The target is N-(5'-phosphoribosyl)anthranilate isomerase from Acidaminococcus, or possibly one domain of it: MTVIKICGLRRLEDAVILNREKVDAAGFVFYPPSRRFVRPELAGKIKKLLYPSIRTVGVFVKEDPERVVALHEAGIIDMAQLHGDESPDDLAFLRSLTDMPLIKAIRVRSRESLQNLDQYDCDYFLLDAFTKDYGGKGKRFDLSLLEGITMPKPFFLAGGLTAGNVAALMTSVHPYGVDVSSAVETDGIKDAKKIHAFIKAVRRKDEEDE

The starting design is a 66-residue minibinder: QEDYSAVFIFRQAFVFAKAEGVAPIPVDEFLDLSDEEAIRRFREYEREDPSFSAAAERFDRLFLRR

Predicted structure:
């Protein structure tokens, strides 16, 4: 069964919505410039409302590793996702401070982006295939960049996933999990019907592959 | 914990009632209550506040799969 991660929770109501759906993980963005930023205090309240089976993932960009660990020790996050330009040395240092599972996000711009990934001391990768580097405009991910990839760790596919495209992308790449944020929102608010449709598309594809 | 306690469900139902505009107290105040007080207050609101009771029933129907 493909792992489903919904990212960008920032309201108490988001926990109620996710609990109804059979999601595996919930993301909190702790990067203040993000429009999905959530304060740690509110993230803690949201986590207390989530079913314990739903793992919480803190998303960070070049954050102080002691602050990352503090959120885990406070029970706010179960895992950390490093979504900046963190080096292999940065991950090794964070690993020295904590046993929590680590996700290293790779912004995929070419097949060169997928080189030397074995240097990262992480448990998972996240391949972010849809970036804003082109003047804030999203660019469609070229699936050929991921054809025949061999990843040293399990990975999440992210960036521009929708209920309409996720099954085809899963066929092409065979990810460990999928990550979605904006495509399941209406006016920046998590939308229960869009979340349900996304999950249904993923689970239907899983059933086909059984 | 696979059995979700009554208070765990009541806190979600209260957040749902707040989103529908019928929460009888501020949501942060309710979430800060002890488990015992949250249960007592929730049952009191169900009994005495028809709008809150209707929202709690709608939450059960829409969000709890039994």
């Amino acid at each position: 069964m493909t792992v489903i991660k919904i990212c960008g929770l920032r309201r108490l109501e988001d926990a109620v919505i996710l609990n109804r759906e059979k999601v595996d993980a919930a993301g909190f963005v702790f990067y203040p410039p993000s429009r999905r930023f959530v304060r740690p205090e509110l993230a803690g309240k949201i986590k207390k409302l989530l079913y314990p089976s739903i793992r919480t993932v803190g998303v960070f960009v070049k954050e102080d590793p002691e602050r990352v660990v503090a959120l885990h020790e406070a029970g706010i996050i179960d895992m950390a996702q490093l979504h900046g330009d963190e080096s292999p040395d940065d991950l090794a240092f964070l690993r020295s401070l904590t046993d929590m599972p680590l996700i290293k996000a790779i912004r995929v711009r070419s097949r060169e982006s997928l080189q030397n990934l074995d240097q990262y001391d992480c448990d998972y990768f996240l391949l972010d295939a849809f970036t804003k580097d082109y003047g804030g405009k999203g660019k469609r991910f070229d699936l050929s960049l991921l054809e025949g990839i061999t990843m040293p760790k399990p990975f999440f596919l992210a960036g521009g996933l929708t209920a309409g495209n996720v099954a085809a992308l899963m066929t092409s790449v065979h990810p460990y999990g999928v990550d979605v944020s904006s495509a399941v929102e209406t006016d920046g608010i998590k939308d229960a019907k869009k979340i349900h449709a996304f999950i249904k598309a993923v689970r239907r594809k899983d059933e086909e592959d059984e | 914990q696979e059995d979700y306690s009554a208070v765990f469900i009541f806190r979600q139902a209260f957040v749902f009632a707040k989103a529908e505009g019928v929460a009888p107290i501020p949501v942060d105040e309710f979430l800060d209550l002890s488990d015992e007080e949250a249960i007592r207050r929730f049952r009191e609101y169900e009994r005495e506040d028809p709008s809150f009771s209707a929202a709690a029933e709608r939450f059960d129907r829409l969000f709890l799969r039994r």

The site includes the target's Leu12, Glu13, Val16, Asn19 and Arg20 on one helical stretch, Lys45, Lys48 and Leu49 on another, and Leu50, Tyr51 and Pro52 in a loop. The binder meets it with its first, second and fourth helices and its opening loop. Every structure and binding outcome here comes from a model's prediction, not from measurement.

In the starting design, the binder's Gln12 rests against the target's Val16 and hydrogen bonds to its Asn19. What follows from mutating glutamine 12 to arginine?

The model finds this design much less likely to bind and cannot place it reliably. The longer, charged side chain probably fits poorly where the neutral amide sat. The starting design is kept.

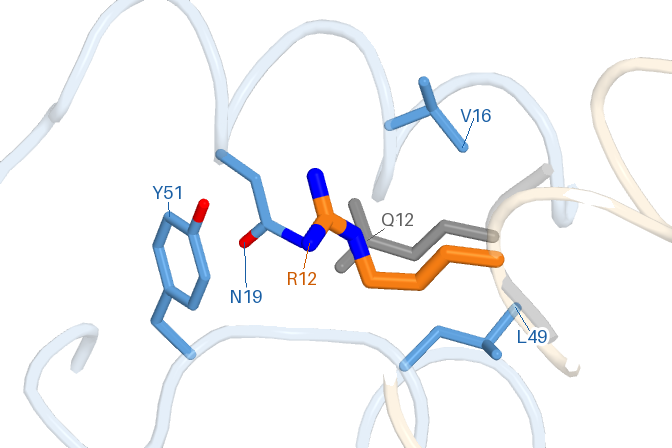
Glutamine 12 to arginine, with the old side chain gray, the new one orange, and the target's Val16, Asn19, Leu49 and Tyr51 blue. Throughout, dashed lines are the polar contacts of just the one model drawn; only those that persist from model to model count as bonds in the text.

What about arginine 43 to glutamate, at a position in the binder's third helix with no lasting target contact?

The predicted chance of binding is about the same. Glu43 also stays clear of the target, which may be why reversing the charge matters so little. The mutation is not kept.

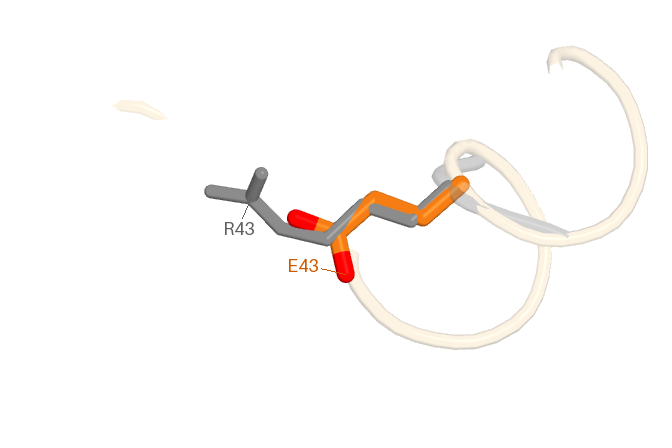
Arginine 43 to glutamate, with no target residue near enough to draw.

The binder's Tyr4 lies against the target's Tyr51 and Pro52, Ile9 has no steady partner, Asp28 forms a salt bridge with the target's Lys45, and Phe59 grazes the target's Val16. What comes of combining tyrosine 4 to phenylalanine, isoleucine 9 to valine, aspartate 28 to methionine and phenylalanine 59 to glutamate?

Binding becomes far less likely, by the model, and no dependable pose emerges. Losing the salt bridge or putting a charge in place of a hydrophobic ring could contribute, but the effects cannot be separated. All four are dropped.

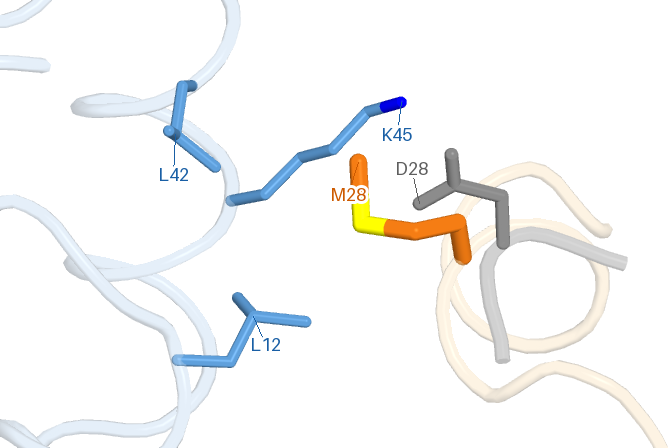
Aspartate 28 to methionine, beside the target's Leu12, Leu42 and Lys45.

In the binder's fourth helix, Leu62 makes a backbone hydrogen bond to the target's Arg20. How does leucine 62 to glutamate fare?

This design is predicted to be more likely to bind and becomes the best design so far. Glu62 only brushes Arg20, so direct contacts do not explain the gain, though longer-range attraction between opposite charges might.

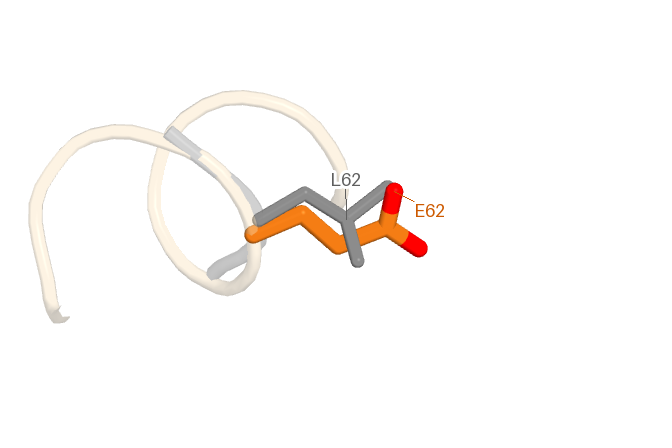
Leucine 62 to glutamate, with no target residue close enough to show.

The binder's Arg11 grazes the target's Leu49, Gln12 meets the target's Val16 and Asn19, and Ala23 and Ser51 make no steady contact. What happens with arginine 11 to glutamine, glutamine 12 to methionine, alanine 23 to aspartate and serine 51 to aspartate?

The model rates the combination far less likely to bind than the best design so far, and it is discarded. Its placement is uncertain. Methionine cannot reproduce the amide's hydrogen bond to Asn19, which is one possible cause among several.

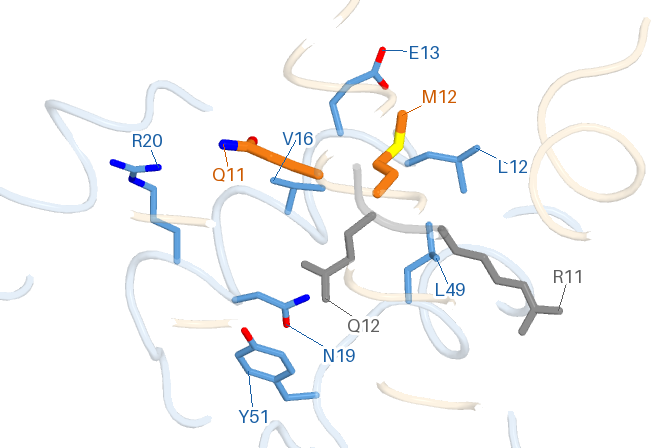
Glutamine 12 to methionine and arginine 11 to glutamine, with target residues including Val16, Asn19 and Leu49.

The binder's Phe8 nestles against the target's Leu49, Leu50 and Tyr51, while Ala19, Leu31 and, faintly, Glu62 touch the target's Glu13, Leu12 and Arg20 respectively. What do phenylalanine 8 to isoleucine, alanine 19 to arginine, leucine 31 to tyrosine and glutamate 62 to aspartate do together?

They make binding much less likely in the prediction, and none is kept. With no trustworthy pose, the loss of aromatic packing at position 8 is only a suspect.

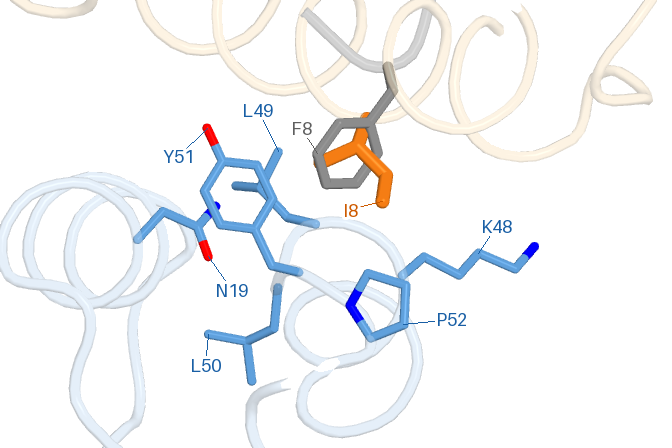
Phenylalanine 8 to isoleucine, with target residues including Leu49, Leu50 and Tyr51.

What does leucine 31 to tyrosine do alone, where the binder's second helix leans on the target's Leu12?

By the model, the design is less likely to bind, so leucine stays. Tyr31 still touches Leu12, reaches the target's Lys45 and Leu49, and hydrogen bonds to the Lys45 backbone, but the binder's Ala19 loses the target's Glu13. The larger ring may gain local contacts at the expense of the overall fit.

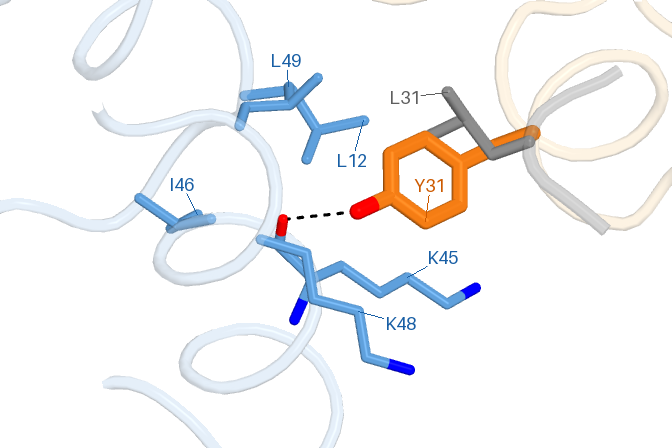
Leucine 31 to tyrosine, with target residues including Leu12, Lys45 and Leu49.

In the binder's first helix, Phe8 touches the target's Leu49, Leu50 and Tyr51. What is the effect of phenylalanine 8 to tyrosine?

The modelled likelihood of binding hardly moves, and Phe8 is retained. Tyr8 trades Leu49 for the target's Lys48 and Pro52. The binder's Arg11 now touches Lys48 and hydrogen bonds to its backbone, bringing two positive charges close. Meanwhile the binder's Val15 loses the target's Glu13 and Val16, and its Ala19 loses Glu13. Gains and losses seem to cancel.

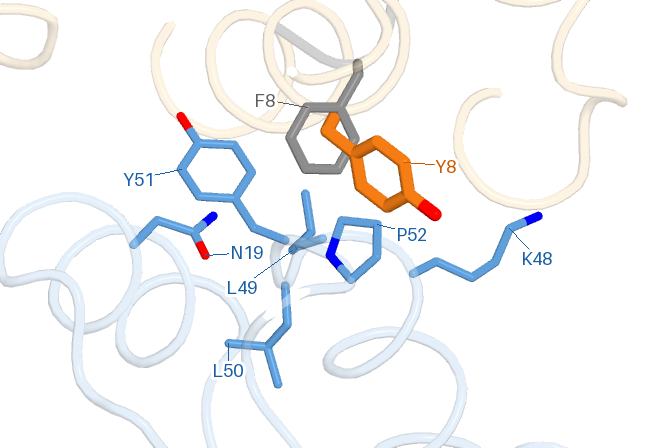
Phenylalanine 8 to tyrosine, with target residues including Lys48, Leu50, Tyr51 and Pro52.

The binder's Phe8 covers the target's Leu49 to Tyr51, Gln12 meets the target's Val16 and Asn19, Val15 sits against the target's Leu12, Glu13 and Val16, and Glu62 skims the target's Arg20. How does a design with phenylalanine 8 to leucine, glutamine 12 to lysine, valine 15 to isoleucine and glutamate 62 to glycine compare?

It is far less likely to bind, according to the model, and is set aside without a convincing pose. Changing three contact residues on one helix face plausibly spoils the fit, but no single mutation can be blamed.

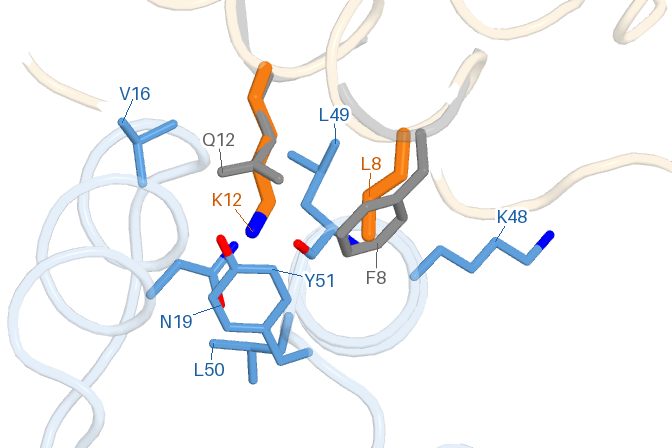
Phenylalanine 8 to leucine and glutamine 12 to lysine, laid onto the earlier design's pose, with target residues including Val16, Asn19, Leu49 and Tyr51.

Val7, in the binder's first helix, has no regular contact with the target. What does valine 7 to alanine bring?

The model makes binding more likely, and this is now the best design so far, carrying Ala7 and Glu62. Ala7 has no regular contact either, so the interface offers no explanation. Alanine's greater preference for helices may steady the segment that holds Phe8.

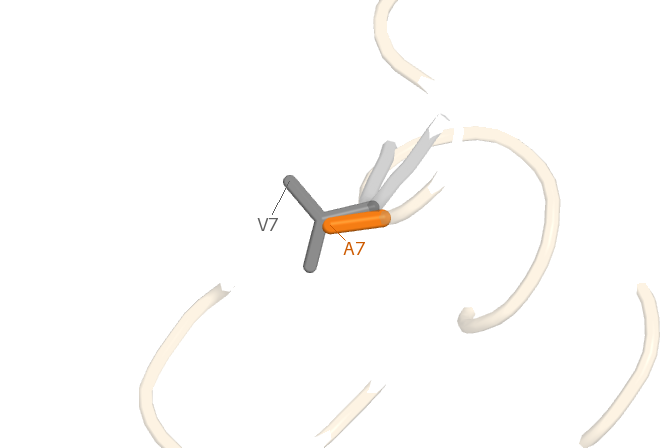
Valine 7 to alanine, with no target residue in drawing range.

Farther along that helix, the binder's Ala19 touches the target's Glu13. What results from alanine 19 to proline?

Predicted binding becomes much less likely, and the mutation is rejected. Pro19 has no steady contact and the binder shifts: its Gln12 trades the target's Asn19 for the Leu49 backbone, and its Val15 loses the target's Glu13 and Val16. The binder's Phe16 and Arg11 approach the target's Leu12 and Lys48 respectively. Proline lacks a backbone amide hydrogen and probably distorts the helix.

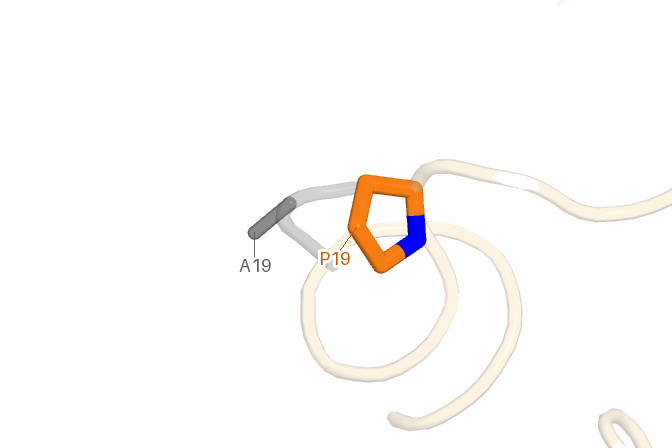
Alanine 19 to proline, with the old binder laid onto the new pose and no target residue near enough to draw.

In the best design so far, the binder's Gln12 hydrogen bonds to the target's Asn19. How does glutamine 12 to tryptophan turn out?

The model judges it far less likely to bind, so glutamine remains. In a shifted pose, Trp12 lies on the target's Val16 and Leu49 and hydrogen bonds to the Leu49 backbone, while the binder's Val15 loses the target's Leu12, Glu13 and Val16. Together with the arginine result, this suggests that larger side chains cannot stand in for the amide.

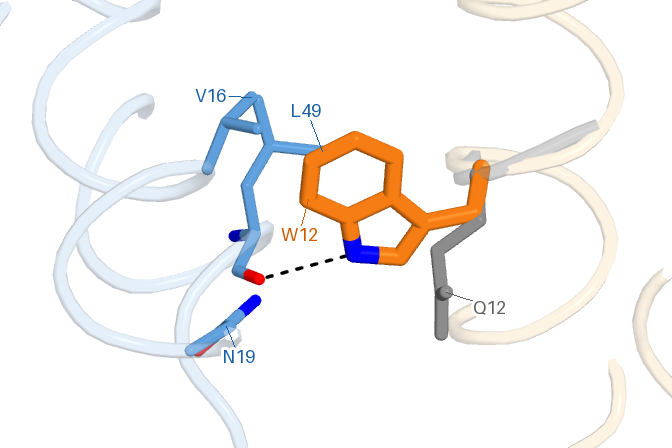
Glutamine 12 to tryptophan, with the old binder laid onto the new pose, beside the target's Val16, Asn19 and Leu49.

The binder's Leu31 rests on the target's Leu12. What happens on mutating leucine 31 to lysine?

The computed chance of binding falls sharply, no reliable pose is found, and leucine is kept. A charge is probably costly against this hydrophobic spot, and neither lysine nor tyrosine seems to match it as leucine does.

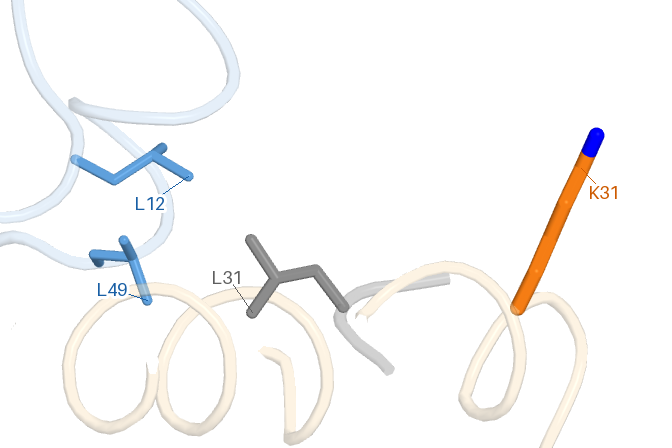
Leucine 31 to lysine, laid onto the earlier design's pose, near the target's Leu12 and Leu49.

The binder's Lys18 forms a salt bridge with the target's Glu13. What does lysine 18 to alanine do?

The design is about as likely to bind as before, by the model, and is not carried forward. Ala18 makes no lasting contact, so the bridge appears to add little, perhaps because water competes for both charges.

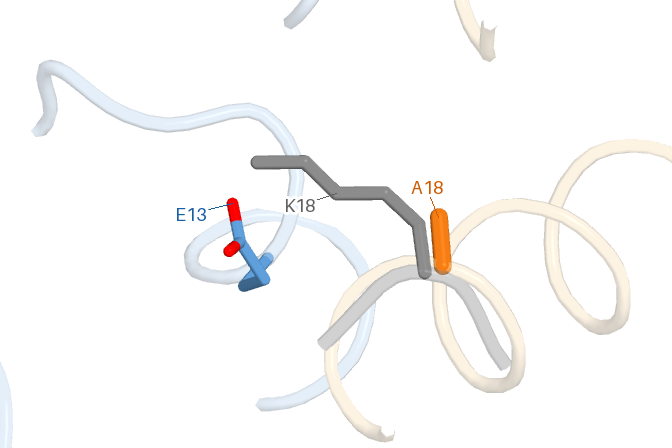
Lysine 18 to alanine, with the target's Glu13.

The binder's Ala19 touches the target's Glu13, Phe63 lies on the target's Val16 and Arg20, and Glu20 and Ser34 have no steady partners. What comes of alanine 19 to serine, glutamate 20 to leucine, serine 34 to proline and phenylalanine 63 to histidine?

Binding is more likely in the model, and all four join the best design so far. Ser19 only grazes Glu13, His63 keeps Arg20 but not Val16, and the binder's Leu20 and Pro34 stay off the target. These contacts do not explain the gain. Proline might stiffen its loop, but no mutation can be credited alone.

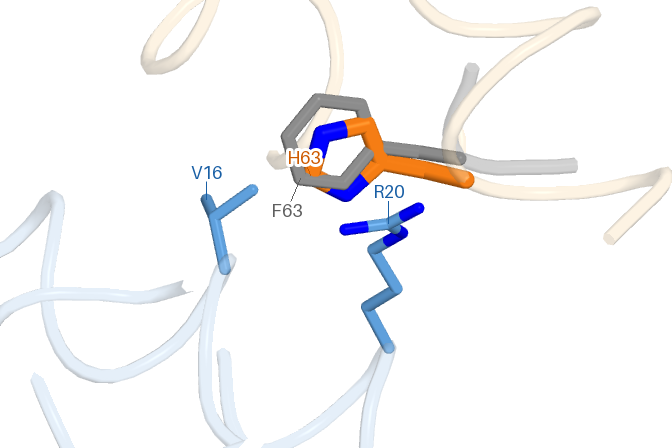
Phenylalanine 63 to histidine, with the target's Val16 and Arg20.

The binder's Phe8 contacts the target's Leu49 to Tyr51, Gln12 bonds to the target's Asn19, and Ala17 and Ala56 make no regular contact. How do phenylalanine 8 to glutamate, glutamine 12 to methionine, alanine 17 to leucine and alanine 56 to valine fare together?

This design is predicted to be much less likely to bind, has no settled placement, and is dropped. A charge facing the hydrophobic patch and the missing amide are both plausible causes, though neither is tested alone.

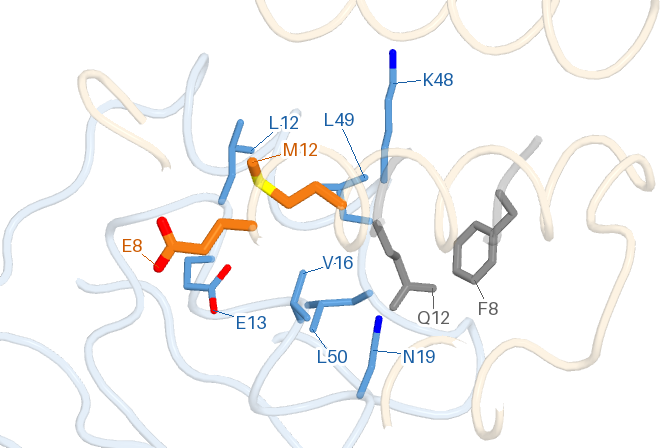
Glutamine 12 to methionine and phenylalanine 8 to glutamate, with target residues including Val16, Asn19, Leu49 and Leu50.

What about glutamate 2 to serine, at a position in the binder's opening loop that has no steady hold on the target?

The model sees essentially no change in the likelihood of binding. Ser2 is equally unattached, which fits a position outside the interface. Glu2 stays.

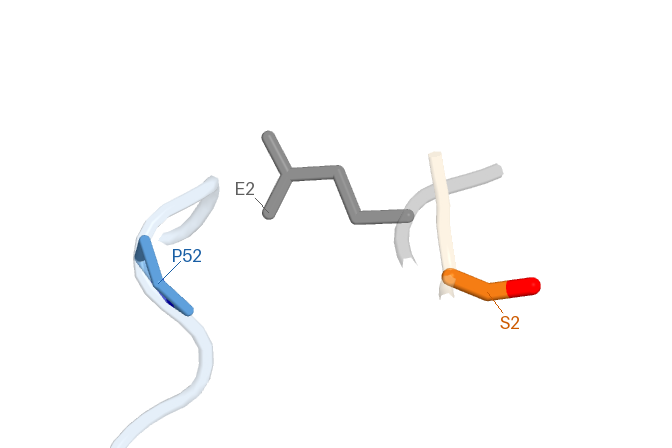
Glutamate 2 to serine, with the target's Pro52.

The binder's Val15 fits against the target's Leu12, Glu13 and Val16. What follows from valine 15 to methionine?

By the model, binding is far less likely, and valine is retained. Met15 keeps Leu12 and Val16 but exchanges Glu13 for the target's Leu49. Despite some new contacts elsewhere, the binder's Asp28 loses its salt bridge to the target's Lys45, and its Glu62 and His63 let go of the target's Arg20. The longer side chain may keep the flanking helices from seating properly.

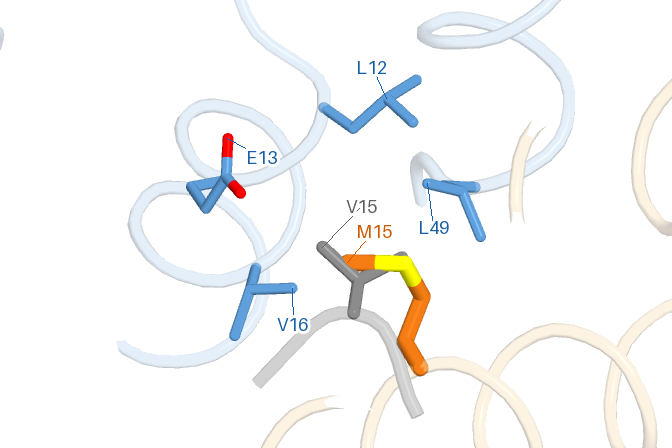
Valine 15 to methionine, with the target's Leu12, Glu13, Val16 and Leu49.

The best design overall carries valine 7 to alanine, alanine 19 to serine, glutamate 20 to leucine, serine 34 to proline, leucine 62 to glutamate and phenylalanine 63 to histidine. The model is confident in its interface and finds it far more likely to bind than the starting design.

Its sequence is: QEDYSAAFIFRQAFVFAKSLGVAPIPVDEFLDLPDEEAIRRFREYEREDPSFSAAAERFDREHLRR

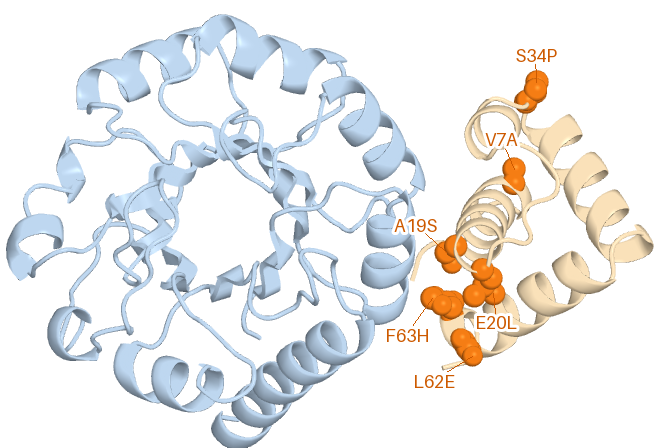
The whole final complex, with the target pale blue, the binder pale orange, and side chains that differ from the start as orange spheres.

Against this target, the predictions favor a first helix with an aromatic ring at binder position 8, a glutamine at 12 and a compact valine at 15. The ring, phenylalanine or tyrosine, covers the target's Leu50 and Tyr51. The glutamine hydrogen bonds to the target's Asn19, and the valine fits against its Leu12, Glu13 and Val16. In the second helix, they favor leucine at 31, which joins the binder's Val27 on the target's Leu12.

Around this core, the favored design sets Tyr4 on the target's Tyr51 and Pro52, Asp28 against the target's Lys45, and His63, Arg66 and the Glu62 backbone around the target's Arg20, although the separate worth of these contacts is untested. Glutamate at binder position 62 and alanine at 7 each improve predicted binding without adding a firm contact, while the binder's Lys18 salt bridge looks dispensable. The predictions argue against arginine or tryptophan at binder position 12, methionine at 15, proline at 19, and lysine or tyrosine at 31, even where a bigger side chain makes new contacts of its own.